A binding site made mostly of loops poses an awkward chemical problem. On this face of bacterial peptide-methionine (R)-S-oxide reductase, aromatic rings and prolines lie among charged side chains and exposed backbone, and a binder has to fit the mixture well enough to repay the cost of displacing water. All the structures and binding effects described here are computed, and none has been measured.

The target sequence is: MKRGVKIKTVQIYNARQNKVAEVEKIEKSDADWKKLLTKKQYEITTRKRTESPGTCPFNTIHEPGIFQCVRCNTHLFRSSTKFESGTGWPSFYEPVSDLNIVEETDRSSGMIRIEVLCARCGSHLGHVFDDGPPPTGRRYCMNGLALKFVSEGQL

The starting design is a 68-residue minibinder: DERELRRLRREIERLEREAERRGKRRATLMARWYLKQYDKKMADPSISNRERIVHVRGMVAQLRGMLQ

Structure prediction before any mutation:
């Protein structure tokens, strides 16, 4: 037993159980993530590179299921909130819960954008914009390589 | 290609009417939003008709999934 280690936790919504649970935050070094992820996944989720548009297989998924964080499997988006944005990146109008993501101002591109991060592990996921469809008017523009899809039939 | 785009637009309109008739508010609003996006794509000369068809077929497929 590691003594004196303070375990940080976060409230995360479990979309399968429709319950909020307190779970351990996942904090790993970039070097540790590099060992656990494919090169492309690491570059996007940890180094904040952007996936090329139109290369993600999720753009054509229409079956029911949940998109999860590729780093920690936290539930992020339901397929029912996915929409065709015409951008070449998977797009959603809302997360499964605001508890599961963090939104932060991002000034790195010479413009102001809102970065979306996984609340449990801090993975870079993408950006959110205000030009989306009802009911939210939000467009969560996500990197497909930051996501893992689990269909309802695979539960 | 212009003929297919007109057909696809009519299908979104049909799906909007079906969603409204069935009381499916989210699908109704999404279909209306997609019709606006369709008009934006048709007005943008930098987008080819083949690209337009791909995107609008995605809209139709997503709306059908919402109604099933």
């Amino acid at each position: 037993m590691k003594r004196g280690v303070k375990i940080k936790t976060v409230q995360i919504y479990n979309a399968r159980q429709n319950k909020v649970a307190e779970v351990e935050k996942i904090e790993k070094s970039d070097a540790d993530w590099k060992k656990l992820l494919t090169k492309k996944q690491y570059e996007i989720t940890t180094r904040k590179r952007t996936e090329s548009p139109g290369t993600c297989p999720f753009n054509t998924i229409h079956e029911p299921g949940i998109f999860q964080c590729v780093r920690c499997n936290t539930h992020l988006f339901r397929s029912s909130t996915k929409f065709e944005s015409g951008t070449g990146w998977p797009s959603f109008y809302e997360p499964v819960s605001d508890l599961n993501i963090v939104e932060e101002t991002d000034r790195s591109s010479g413009m102001i954008r809102i970065e979306v991060l996984c609340a449990r592990c801090g993975s870079h996921l993408g950006h959110v914009f205000d030009d989306g469809p009802p009911p939210t008017g939000r467009r969560y523009c996500m990197n497909g390589l930051a996501l893992k899809f689990v269909s309802e039939g695979q539960l | 290609d212009e003929r297919e785009l007109r057909r696809l637009r009519r299908e979104i309109e049909r799906l909007e009417r079906e969603a409204e008739r069935r009381g499916k508010r989210r699908a109704t609003l999404m279909a209306r939003w997609y019709l606006k996006q369709y008009d934006k794509k048709m007005a943008d000369p930098s987008i080819s008709n083949r690209e337009r068809i791909v995107h609008v077929r995605g809209m139709v497929a997503q709306l059908r999934g919402m109604l099933q």

On the binder's helix 2, L29, M30 and W33 cover a patch formed by target F83, Y93 and G132 to P134, while binder Y34 lies against target E84 and hydrogen bonds to its backbone. On helix 3, H55 meets target G86, M59 meets target E84, and Q62 touches target F83 and bonds to the backbone of target K82. Each candidate is made from the current lead, the best design so far, and compared with it.

The first candidate, M30Y+Y34A+K41H+A61L, is predicted to bind more weakly. No reliable bound arrangement emerges, so its new contacts are unknown. Alanine cannot supply the hydrogen bond that binder Y34 makes to target E84, and tyrosine may fit poorly where binder M30 sits, but the four edits cannot be judged separately.

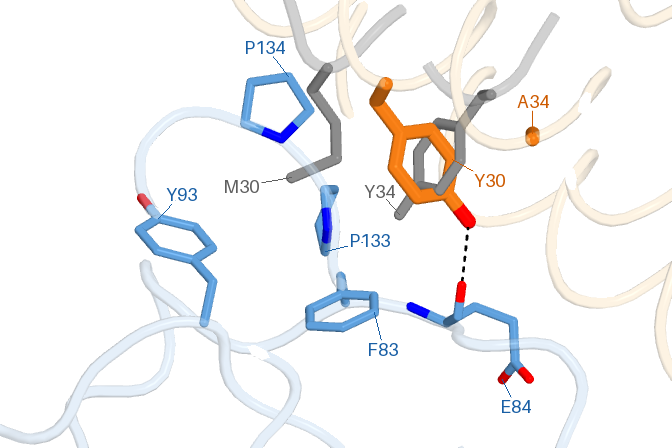
Binder edits M30Y+Y34A near target F83, E84, Y93 and P133, with old side chains gray, new ones orange and target residues blue. These views use one predicted model apiece and draw its polar contacts as dashes; the text follows the consensus of the predictions, so the two can differ.

With M30L+W33M+Y34H, the modelled interaction gets much weaker, and again the binder cannot be placed with confidence. The broad ring of binder W33 normally spans target F83 and G132 to P134. Replacing it along with two neighbours probably dismantles much of the packing on helix 2.

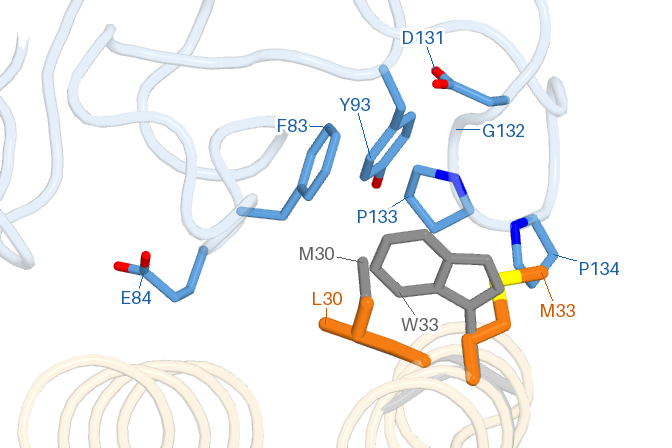
Binder edits M30L+W33M, laid onto the current lead's pose, near target F83, Y93 and G132 to P134.

M30A alone is predicted to bind far more weakly. The methionine reaches target F83, Y93 and P133, whereas the alanine version has no dependable pose. A long, flexible, sulfur-containing side chain suits aromatic surroundings, and a methyl group presumably leaves that space unfilled.

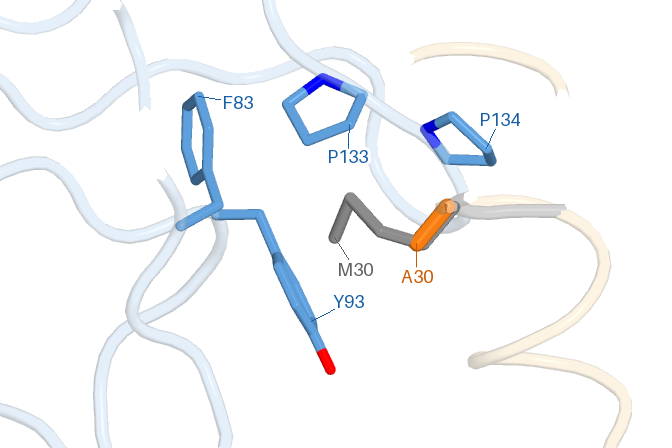
Binder edit M30A, laid onto the current lead's pose, near target F83, Y93 and P133.

H55I makes the modelled interaction stronger. Both side chains rest against target G86 from helix 3, and elsewhere binder W33 gains a hydrogen bond to the backbone of target G132. Isoleucine may cover the glycine at a lower cost in lost hydration, or let the binder settle differently. This candidate becomes the current lead.

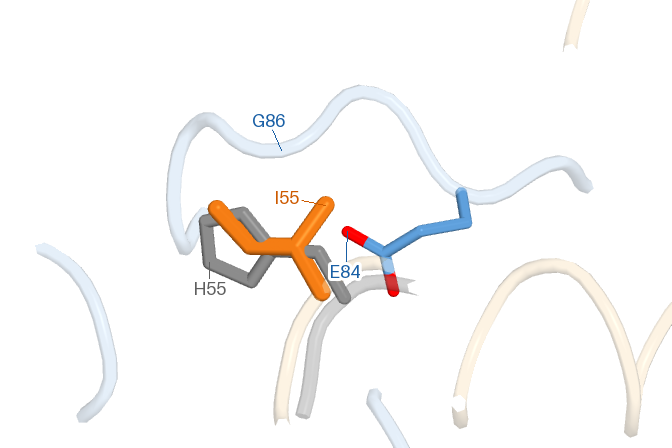
Binder edit H55I beside target E84 and G86.

Next comes V54P+Q62I+G65F, which is predicted to bind more tightly. Binder I62 gives up the glutamine's bond to target K82 but keeps contact with target F83 and adds target H62. Where glycine made no lasting contact, binder F65 lies across target H62, E63, P64 and S79, and binder A61 now settles against target H62 too. Binder position 54 stays out of the interface. The wider nonpolar coverage is a likely explanation, though no edit is isolated, and all three are carried forward.

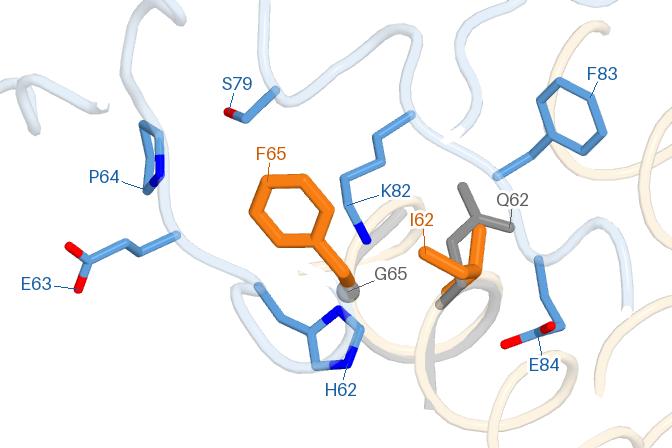
Binder edits Q62I+G65F among target H62, E63, P64, S79, K82 and F83.

R26P+T28V+Q37K+I55H weakens the modelled interaction. Binder position 26 loses a salt bridge with target E94, and proline may also disturb helix 2. Binder K37 gains a hydrogen bond to the backbone of target S85 and binder H55 gains one to target E84, while V28 stays clear of the target. New hydrogen bonds do not guarantee a net gain.

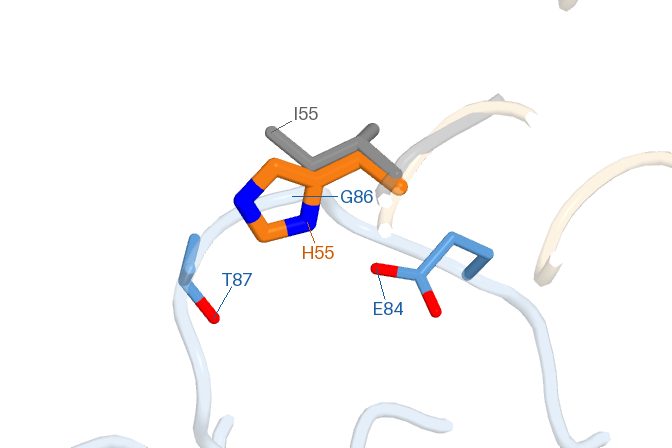
Binder edit I55H near target E84, G86 and T87.

For T28I+M30L+P54E+F65R, predicted binding is much weaker. Binder L30 retains target P133 but misses the rings of F83 and Y93, and binder R65 keeps only target H62 from the phenylalanine's footprint. Binder positions 28 and 54 have no persistent contact before or after. Thinner packing in both patches is the probable cause.

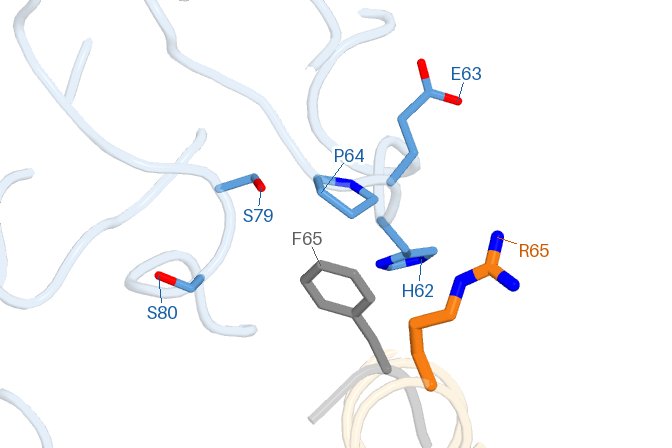
Binder edit F65R near target H62, E63, P64, S79 and S80.

The single edit F65E is predicted to bind more weakly. Glutamate still touches target H62 but lets go of E63, P64 and S79, and binder A61 and I62 lose their hold on that histidine as well. The ring seems to help seat this stretch of helix 3, and a negative charge may be unwelcome near target E63.

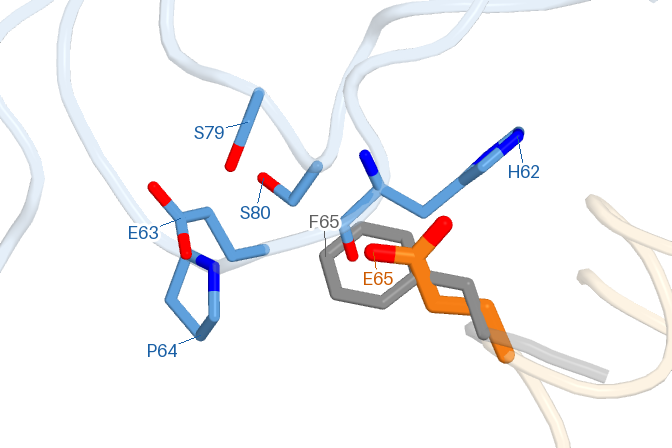
Binder edit F65E near target H62, E63, P64, S79 and S80.

M30E+I47M+I55H+I62Q leaves the modelled interaction far weaker. Binder E30 only brushes target K82 and F83, abandoning the methionine's nonpolar patch, where a charge would probably be costly to bury. Binder Q62 trades packing for hydrogen bonds to target H62 and the K82 backbone, binder H55 bonds to target E84, and binder R26 comes to rest on target Y93. M47, in a binder loop, stays off the target. The added contacts apparently cannot make up for the lost packing.

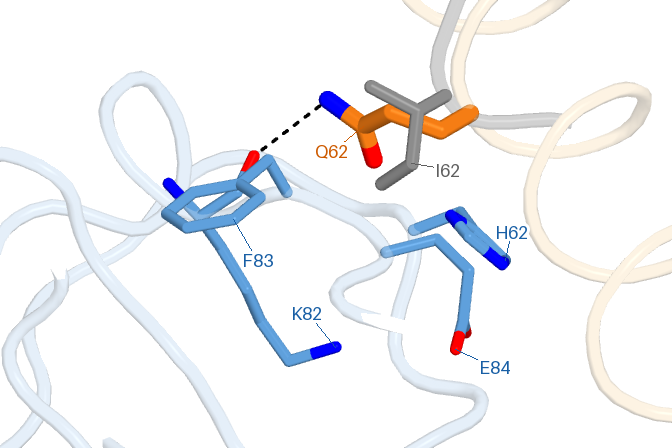
Binder edit I62Q near target H62, K82, F83 and E84.

With T28V+K41R+I47M+S48T, the modelled interaction gets stronger. On helix 2, binder K41 only grazes target G86, whereas R41 hydrogen bonds to the backbone of target S85, a role well suited to arginine's long reach and multiple donors. Binder position 28 and loop positions 47 and 48 remain off the interface. The new bond is the visible difference, although the other edits may contribute indirectly. All four pass into the current lead.

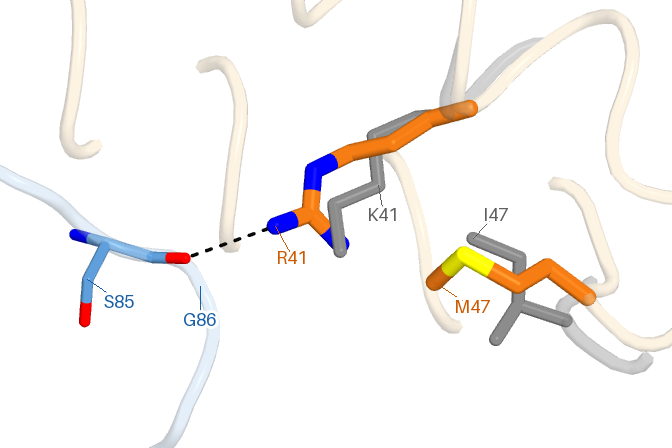
Binder edits K41R+I47M, shown with target S85 and G86.

L29R+R41H+F65L is predicted to bind much more weakly. Binder H41 loses the bond to target S85, and binder L65 touches only target H62, where phenylalanine also covers E63 and P64. Binder R29 still meets target P134, but brings a charge to a nonpolar contact. Binder I55 picks up target E84, seemingly too little to offset these changes.

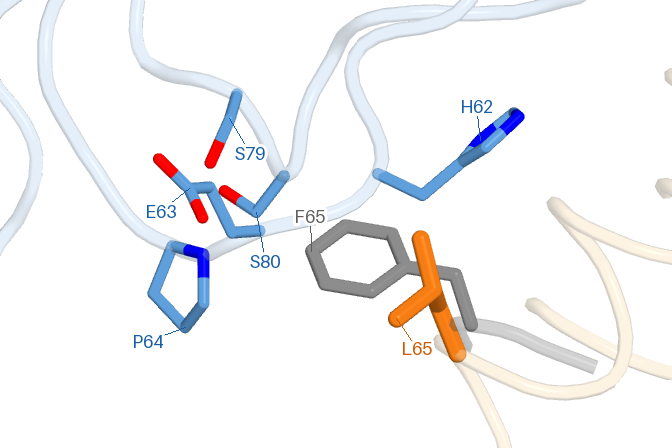
Binder edit F65L near target H62, E63 and P64.

After I62H, the modelled interaction gets weaker. The new binder histidine keeps target F83 and bonds to the backbone of target K82, but loses the isoleucine's contact with target H62. This suggests that a nonpolar bridge between the two target rings is worth more here than the hydrogen bond.

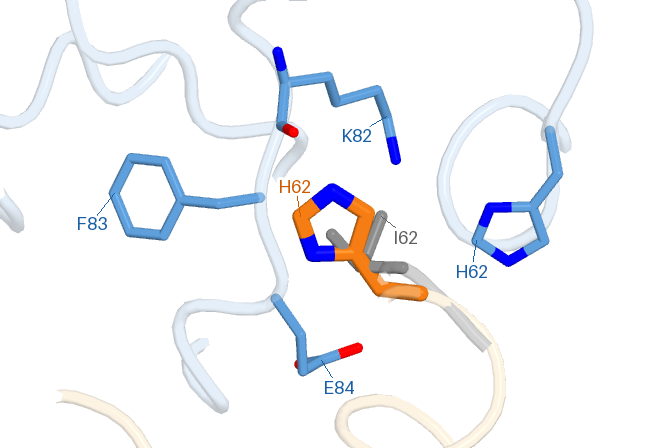
Binder edit I62H near target H62, K82, F83 and E84.

R26F gives weaker predicted binding. In the current lead, binder R26 lies along target P135 and hydrogen bonds to target Y93. Phenylalanine preserves the proline contact but has no donor for the tyrosine, so the polar tip of arginine appears to matter, perhaps also because target E94 is close by.

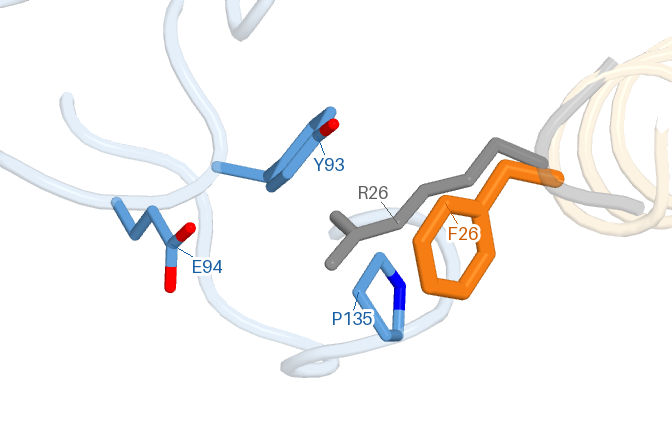
Binder edit R26F near target Y93, E94 and P135.

The candidate carrying R41T is predicted to bind more weakly. The bond to the backbone of target S85 disappears, and threonine, probably too short to span the gap, finds no lasting substitute. This single edit supports the idea that binder R41 contributes in its own right.

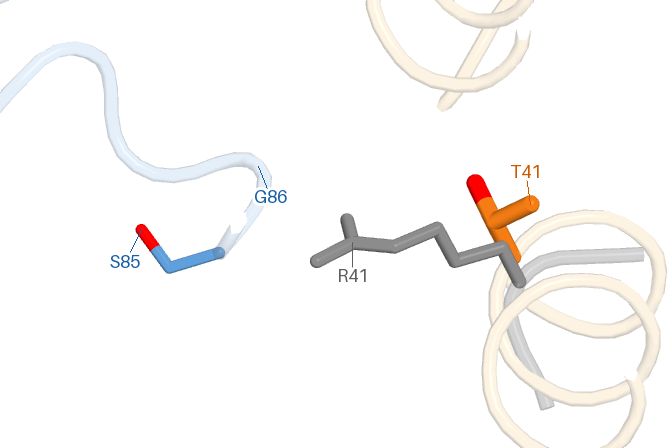
Binder edit R41T near target S85 and G86.

With P45G+R50A+P54V+I55H, the modelled interaction gets far weaker. The contacts do not explain a drop this large: binder positions 45, 50 and 54 stay off the target, and position 55 meets target G86 either way. Histidine reverses an earlier gain, and replacing two prolines might alter how the loop positions helix 3.

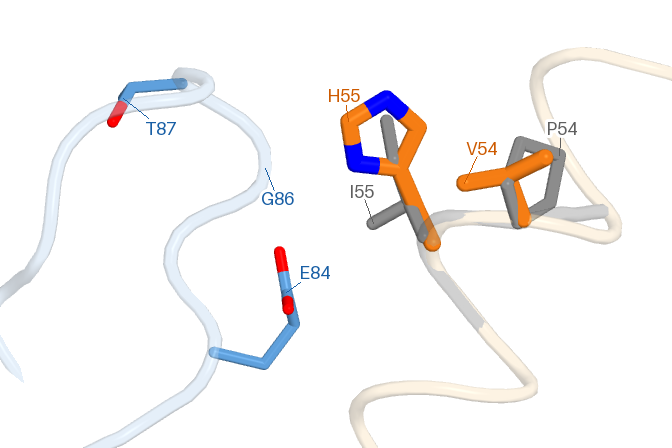
Binder edits P54V+I55H, shown with target E84, G86 and T87.

R26L+W33I+R41L+G58H is predicted to bind far more weakly, and its placement on the target is uncertain. The leucines cannot reproduce the arginines' bonds to target Y93 and S85, and isoleucine lacks the breadth of binder W33. Binder G58, on helix 3, just skims target E84, so histidine there may crowd the interface. Any of these could contribute.

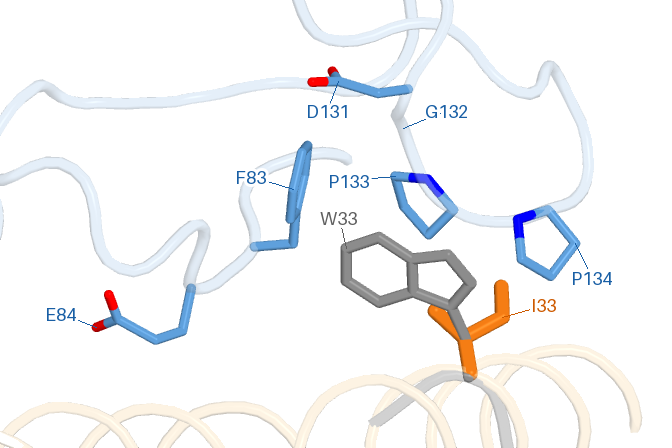
Binder edit W33I, laid onto the current lead's pose, near target F83 and D131 to P134.

On its own, F65R weakens the modelled interaction. Arginine touches target H62 and bonds to its backbone, and binder R41 gains contact with target G86, but target E63 and P64 are left uncovered. As with glutamate and leucine, the replacement seems unable to match the spread of the flat ring.

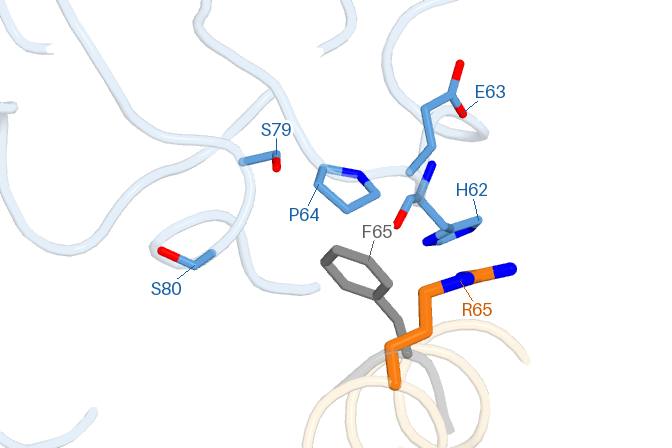
Binder edit F65R near target H62, E63 and P64.

For Y34R+G58N+A61N, the modelled interaction is much weaker, with no trustworthy bound structure to inspect. The edits remove the tyrosine that grips target E84 and put larger, polar side chains where binder G58 and A61 approach target E84 and H62. Lost contact and crowding are both plausible, and cannot be told apart.

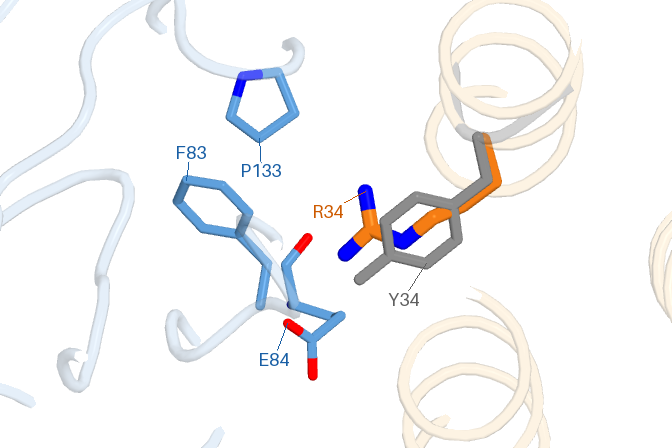
Binder edit Y34R, laid onto the current lead's pose, near target F83, E84 and P133.

The best design overall carries T28V+K41R+I47M+S48T+V54P+H55I+Q62I+G65F. It is predicted to bind far more tightly than the starting design, and its interface is modelled with confidence.

Its sequence is: DERELRRLRREIERLEREAERRGKRRAVLMARWYLKQYDKRMADPSMTNRERIPIVRGMVAILRFMLQ

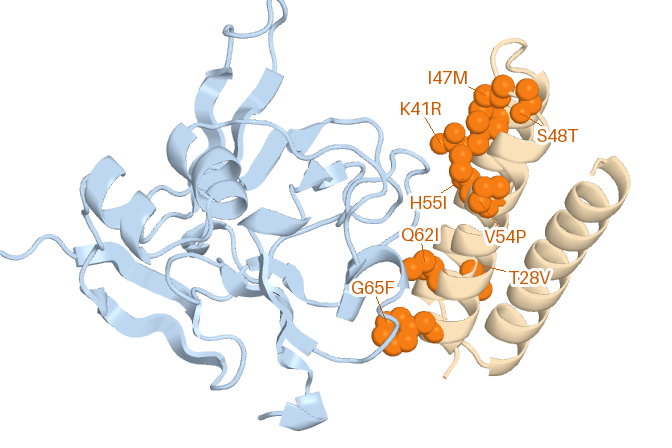
The whole final complex, with the target pale blue, the binder pale orange and side chains that differ from the start as orange spheres.

The predictions favor a binder that covers two neighbouring patches with closely fitting nonpolar side chains. On helix 2, that means methionine at 30 against target F83, Y93 and P133, supported by binder L29, W33 and Y34, although those three are only ever changed alongside other edits. On helix 3, it means isoleucine at 62 between target H62 and F83, and phenylalanine at 65 across target H62 to P64. Isoleucine is preferred to histidine at binder position 55, over target G86, while binder M59 rests on target E84 and remains untested. Around this core, the predictions favor long hydrogen bond donors, with binder R26 reaching target Y93 and binder R41 reaching the backbone of target S85.

They argue against shrinking or charging binder position 30, replacing the ring at 65, or giving up either arginine, and more tentatively against enlarging binder G58 and A61. At binder positions 55, 62 and 65, the modelled interaction is stronger with a well-fitted nonpolar side chain, even when a polar alternative offers an extra hydrogen bond.